An arginine on a helix of the target offers a binder both a positive charge and a long side chain to lean against. The target is Csm2, a bacterial CRISPR system Cms protein, and the binder is a nanobody, numbered sequentially rather than by an antibody scheme. Every structure here is computed, and every effect on binding is a model's judgement of the interface, not a measurement.

Target sequence: MDKIEFWKDREKKIIDPELFSKKAENFALEIAKDNQQFKGVNKRTQLRKFFDEIVSLNMQAKTSPHGWENILPLVHMVTAKAAYAKGRKLISDNFLNFIKASVNQVEEPCDLDVFNSFFESFIGFYRLHGPNN

Starting nanobody: QVQLVESGGGLVQAGGSLRLSCAASGYNISNVMVGWFRQAPGKEREGVAAMLGLSPITLYADSVKGRFTISRDKGKNTVYLQMDSLKPEDTATYYCAADIEDEDGDFVWQWGQGTQVTVSS

Here is the predicted structure of the unmutated complex.
């Protein structure tokens, strides 16, 4: 699977024009394929937990009295939670690699905004095309 | 209790248009993901279009991009699907769905009963 990059041009804050459409859809289909091969992997409720955490962190970044420097380490902790879930065979390598690559792209609040929107688009396509479990 | 009621289906000639409506009651669907699915006889139900709950982003299946448009009216608690340039392959029962949080915090599709769309050649 190709690496999902948020920005076409990060300095000018130009988002990849296919990020929320073709790339999110293709990723959802790939993650659904992993579930078809092993039904206990990538259940929608498990993926939703990761999405809800990113949403929470994004909201905290926008309204938190703690500031960005206190939020960013918590974003990086999501990678550790994903590694734990992989060890428990709750997610696939493809989903783990997505979390790692996405977290590594988050340096500023605007990156977290894009990550949040991509994740929501991915979950949306997963709900349209993915398993009913 | 949440109820979703679809309307606007019918028989139309290829190349024509229809507008489906989905009125929701018992729950405010303004900030939840909503979508349209369809199921042709003998086939699995497939996702057609969705509006995300948080982001102002709409999603479409490749087979309907450029022809179908999902929208919602938050004041009327209603979701729409405008279907243009209809093809016989679009013939199906169309279902409205809302992704609603249950008492355990899990999101579950709540489905309408469906409306039939038949596109004649």
């Amino acid at each position: 699977m190709d690496k999902i990059e948020f920005w076409k041009d990060r300095e000018k804050k130009i988002i990849d024009p296919e990020l929320f459409s073709k790339k999110a859809e293709n990723f959802a289909l790939e993650i659904a394929k992993d579930n078809q091969q092993f039904k206990g992997v990538n259940k929608r409720t498990q993926l939703r937990k990761f999405f809800d955490e990113i949403v929470s962190l994004n909201m905290q970044a926008k309204t938190s009295p703690h500031g960005w420097e206190n939020i960013l380490p918590l974003v990086h902790m999501v990678t550790a939670k994903a590694a734990y879930a992989k060890g428990r065979k709750l997610i696939s390598d493809n989903f783990l690699n997505f979390i790692k690559a996405s977290v590594n792209q988050v340096e500023e609040p605007c990156d977290l905004d894009v990550f949040n929107s991509f994740f929501e688009s991915f979950i949306g396509f997963y709900r349209l095309h993915g398993p009913n479990n | 209790q949440v109820q979703l009621v679809e309307s606007g289906g019918g028989l139309v000639q290829a190349g024509g248009s229809l507008r489906l409506s989905c009125a929701a009651s018992g729950y405010n669907i303004s900030n939840v993901m909503v979508g349209w699915f369809r199921q042709a006889p003998g086939k699995e139900r497939e996702g057609v279009a969705a509006m995300l709950g948080l982001s102002p982003i709409t999603l479409y299946a490749d087979s309907v991009k450029g022809r179908f448009t999902i929208s919602r009216d938050k004041g009327k608690n209603t979701v729409y699907l405008q279907m243009d340039s209809l093809k016989p392959e679009d013939t199906a029962t169309y279902y409205c769905a809302a992704d609603i949080e249950d008492e355990d915090g899990d999101f579950v599709w709540q489905w309408g009963q469906g409306t039939q769309v038949t596109v004649s050649s």

That arginine is R127, which in the starting model meets the binder's M33, D99 and W109. The binder's CDR2 loop lies along the target helix running from E120 to L128, while CDR3 reaches across to R48 on another helix. Each candidate makes one replacement in the parent sequence, the best design up to that point.

## Candidate 1: F107Q

With F107Q in CDR3, the modelled interface deteriorates sharply. The parent's phenylalanine rests against the target's R48, whereas the glutamine version yields no reliable pose. An aromatic face suits an arginine's flat charged group, and a flexible amide is probably a poor substitute.

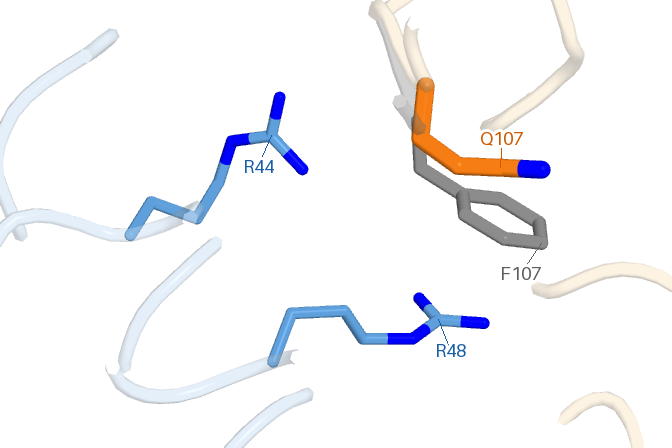
F107Q beside target R44 and R48, with the old side chain gray, the new one orange and target residues blue. Only one of the repeated predictions is pictured each time, with dashes for its possible hydrogen bonds; the text goes by what most predictions agree on, which may be fewer bonds.

## Candidate 2: L52Y

The modelled interface deteriorates when CDR2 takes L52Y. Leucine lies against the target's E120 and S121; tyrosine lies against E120 and G124 and hydrogen-bonds to their backbone. Although new contacts also form elsewhere, the binder's G53 loses its backbone bond to E120, and L54 leaves the target's F51 and V55. The larger ring seems to unseat its own loop.

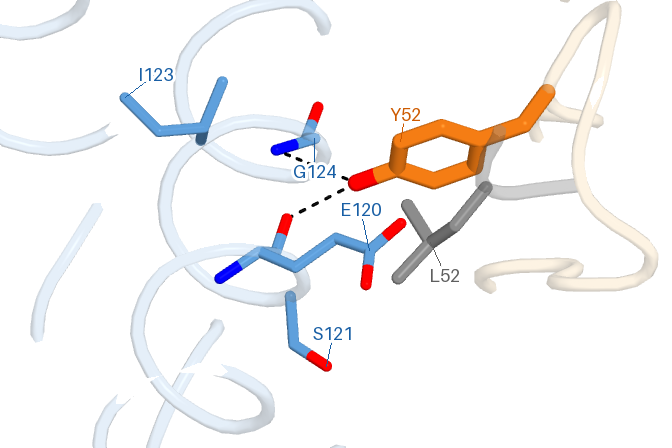
L52Y with target E120, S121, I123 and G124.

## Candidate 3: E101K

E101K reverses a charge in CDR3, and the modelled interface improves. Neither glutamate nor lysine keeps a steady contact with the target, so the contacts do not explain the gain. An effect on loop shape or overall charge is possible. K101 joins the parent sequence.

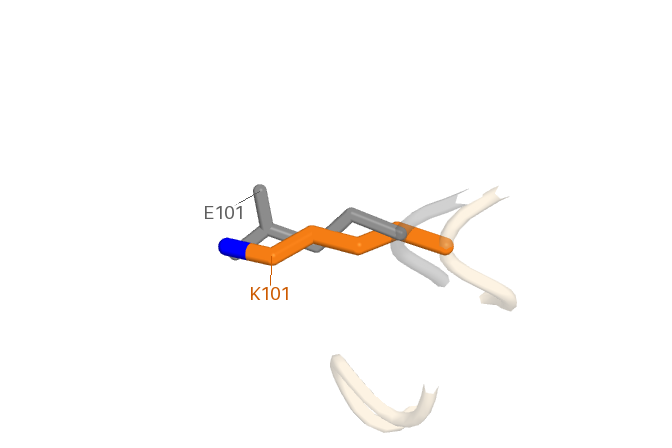
E101K, with no target residue near enough to draw.

## Candidate 4: L59S

Under L59S in CDR2, the modelled interface deteriorates severely. Leucine covers the target's S121, G124, F125 and L128, a largely nonpolar patch on the helix. With serine the model cannot place the binder confidently, perhaps because so small and polar a side chain leaves that patch uncovered.

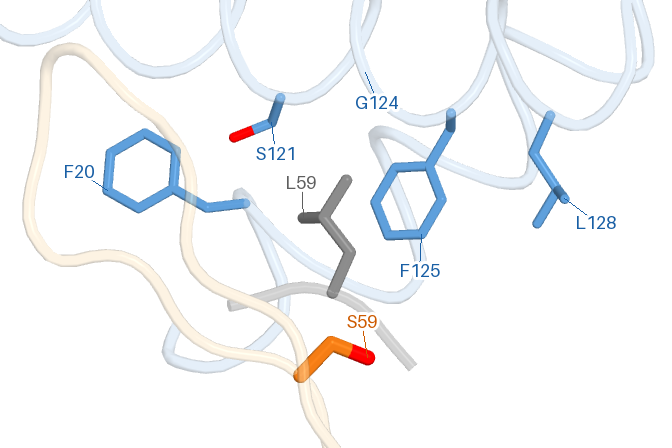
L59S with target F20, S121, G124, F125 and L128.

## Candidate 5: L54N

L54N, also in CDR2, makes the modelled interface deteriorate. Leucine nestles against the target's F51, V55 and E120 and bonds to E120 through its backbone, while asparagine only grazes E120. The binder's G53 and S55 lose their backbone bonds to E120 too, despite gains elsewhere such as K65 bonding to the target's S21. The leucine probably steadies the loop for that hydrogen bonding.

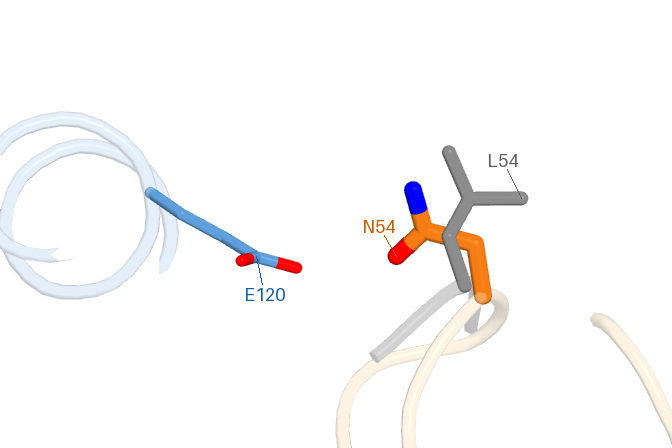
L54N near target E120, with the old binder overlaid on the new pose.

## Candidate 6: D106E

The modelled interface is essentially unchanged by D106E in CDR3. Aspartate and glutamate both just brush the target's T45, so the extra length appears to find nothing useful. The parent sequence keeps D106.

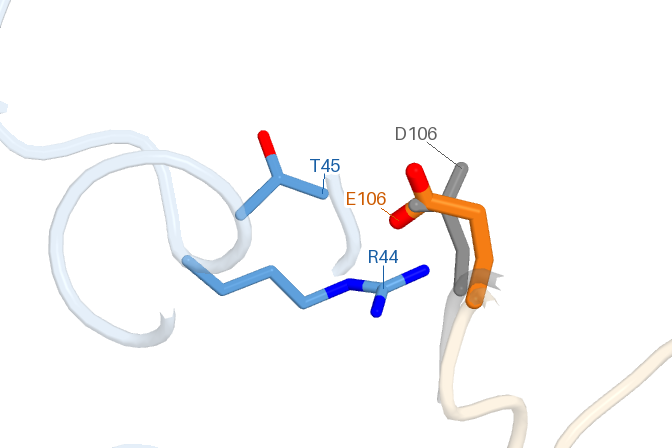
D106E near target R44 and T45.

## Candidate 7: L59F

L59F puts a ring into CDR2, and the modelled interface deteriorates drastically. Leucine's fit against the target's S121, G124, F125 and L128 gives way to no dependable pose. Since phenylalanine is also hydrophobic, size and shape apparently matter here as well.

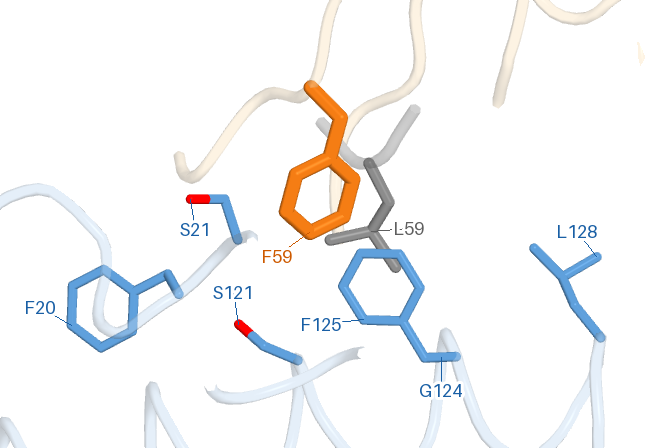
L59F with target F20, S21, S121, G124, F125 and L128.

## Candidate 8: W109A

Trimming CDR3 with W109A causes the modelled interface to deteriorate. Tryptophan lies against the target's R127 and hydrogen-bonds to its backbone; alanine makes only glancing contact with R44, R127 and N132. The pose shifts, with the binder's F37 moving from L128 to R127 and G53 losing its bond to E120. The indole, which combines a broad face with a hydrogen-bond donor, likely helps fix the binder's orientation.

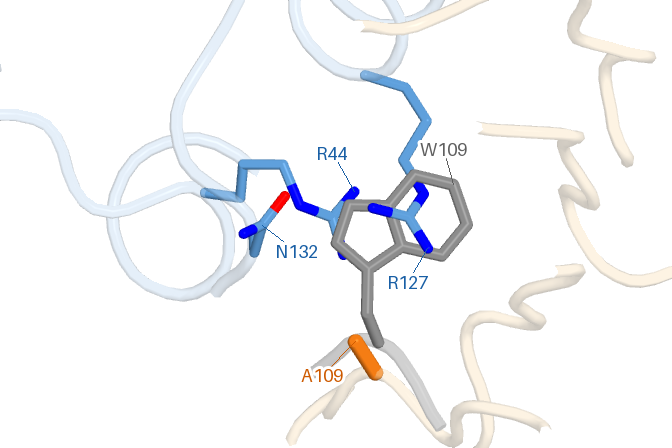
W109A near target R44, R127 and N132, with the old binder overlaid on the new pose.

## Candidate 9: M33Y

For M33Y in CDR1, the modelled interface deteriorates steeply. Methionine fits against the target's G124 and R127, but tyrosine leaves the binder's placement uncertain. Glycine has no side chain and lets a partner come close to the helix, so a bulky, rigid ring may not fit there.

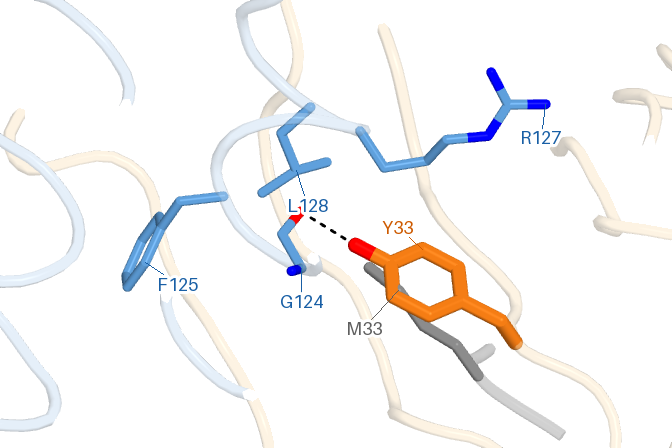
M33Y with target G124, F125, R127 and L128.

## Candidate 10: M33D

M33D brings in a negative charge, and the modelled interface deteriorates greatly. Aspartate trades methionine's packing on the target's G124 and R127 for a salt bridge with R127. New polar contacts appear elsewhere, but the binder's F37 and A50 come away from L128, and L52 from E120. The salt bridge evidently fails to repay the lost packing.

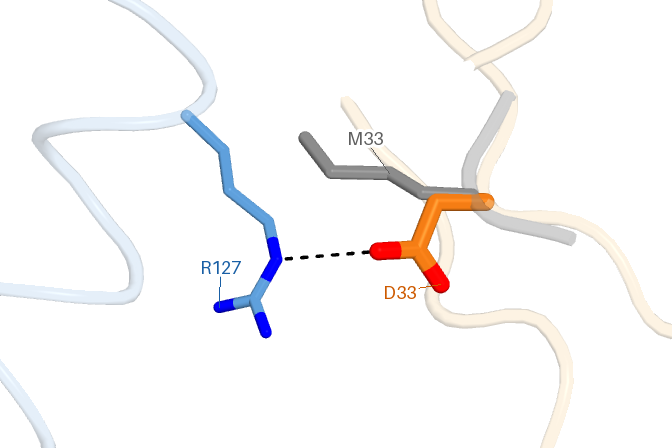
M33D beside target R127, with the old binder overlaid on the new pose.

## Candidate 11: L59E

The modelled interface deteriorates heavily with L59E in CDR2. Where leucine spans the target's S121, G124, F125 and L128, glutamate gives no trustworthy pose. Burying a charge against this patch would be costly. Taken with serine and phenylalanine, this suggests a need for a medium-sized aliphatic side chain.

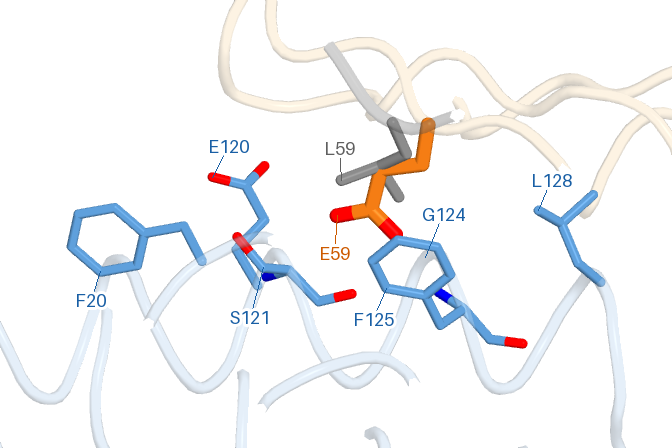
L59E with target F20, E120, S121, G124, F125 and L128.

## Candidate 12: M33L

With M33L in CDR1, the modelled interface improves. Leucine touches the same target residues as methionine, G124 and R127, and the binder's L59 even loses contact with L128, so the contacts offer no clear explanation. Leucine may supply the same nonpolar surface with less flexibility, while avoiding tyrosine's bulk and aspartate's charge. The parent sequence now carries L33 and K101.

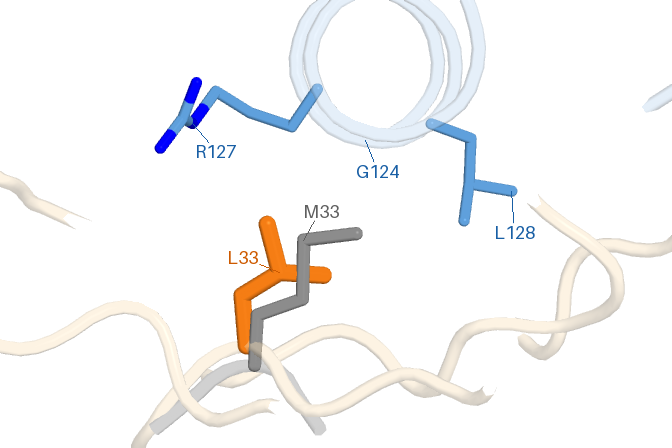
M33L with target G124, R127 and L128.

## Candidate 13: V108Q

V108Q in CDR3 leaves the modelled interface about level. Valine skims the target's R44 and R127, whereas glutamine hydrogen-bonds to R44. Such a bond may be worth little more than the bonds to water it replaces. V108 stays.

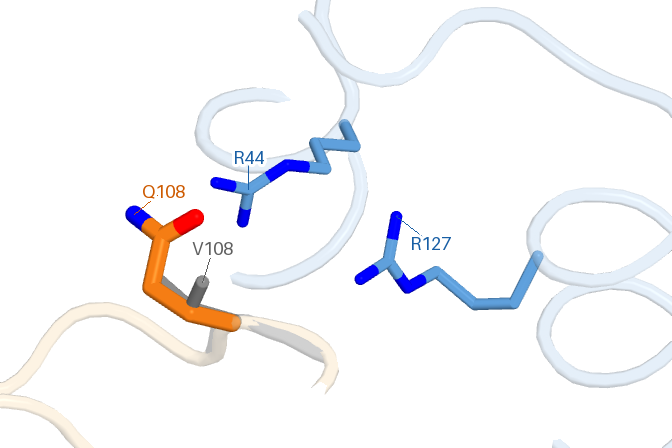
V108Q near target R44 and R127.

## Candidate 14: F107L

After F107L in CDR3, the modelled interface deteriorates. Leucine keeps both the packing against the target's R48 and the backbone bond to R44 that phenylalanine makes in this parent, though the binder's D106 slips off T45. Along with the larger loss for glutamine, this suggests that nonpolar bulk helps here and an aromatic ring helps more.

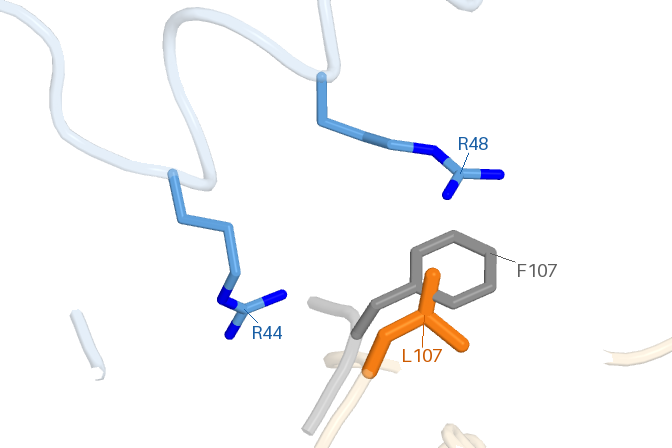
F107L beside target R44 and R48.

## Candidate 15: G53V

G53V adds a side chain in CDR2, and the modelled interface improves. Valine retains glycine's backbone bond to the target's E120. The framework's G47 gains a backbone-to-backbone bond with L128, while the binder's L33 leaves G124 and L54 leaves F51. Valine makes no new contact itself, so it may act by stiffening the loop. V53 enters the parent sequence.

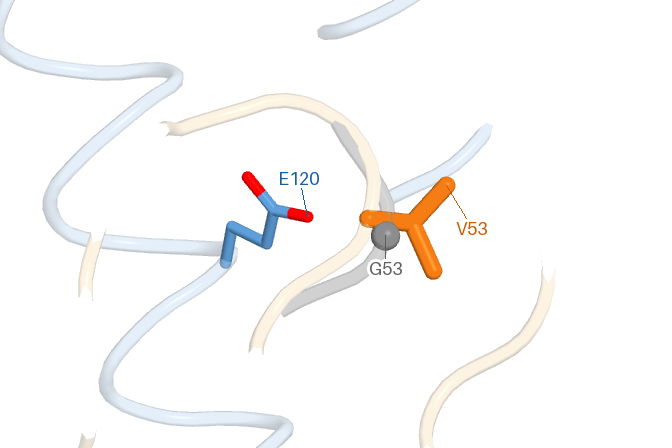
G53V beside target E120.

## Candidate 16: D99N

D99N removes a charge from CDR3, and the modelled interface deteriorates dramatically. Aspartate forms a salt bridge with the target's R127; with asparagine, no convincing pose emerges. The two side chains are nearly the same size, which points to the charge as the important feature. The parent sequence keeps D99.

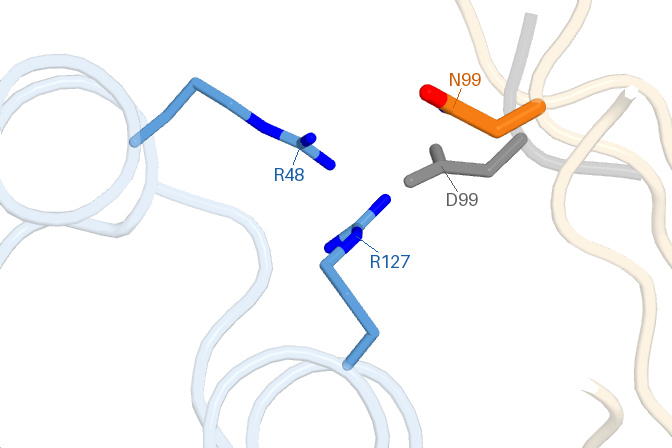
D99N near target R48 and R127, with the variant overlaid on the parent's pose.

## The resulting design

The best design combines M33L, G53V and E101K. Its modelled interface is greatly improved over the start and is predicted with confidence.

Final nanobody: QVQLVESGGGLVQAGGSLRLSCAASGYNISNVLVGWFRQAPGKEREGVAAMLVLSPITLYADSVKGRFTISRDKGKNTVYLQMDSLKPEDTATYYCAADIKDEDGDFVWQWGQGTQVTVSS

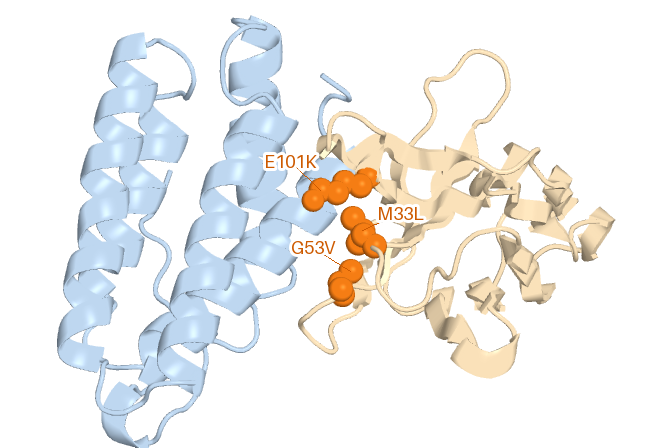
The final complex, with the target pale blue, the binder pale orange and side chains that differ from the start as orange spheres.

## What this target wants

The predictions favor surrounding the target's R127 with an acid at binder position 99, a tryptophan at 109 and a nonpolar side chain at 33, where leucine does best of those tried. At the target's R48, they favor an aromatic ring from position 107.

Along the target helix, they favor leucines at binder positions 52, 54 and 59, with the backbone of residues 53 to 55 hydrogen-bonding to E120. The framework's F37 and CDR2's A50 cover the target's L128, though neither is varied here. V53 and K101 are also favored, for less certain reasons, while the replacements tried at 106 and 108 make little difference.

The models argue against large rings at binder positions 33, 52 and 59, polar or charged side chains at 33, 54, 59 and 107, shrinking W109, and neutralizing D99. On this surface, they favor preserving close packing over adding a hydrogen bond or salt bridge that disturbs it.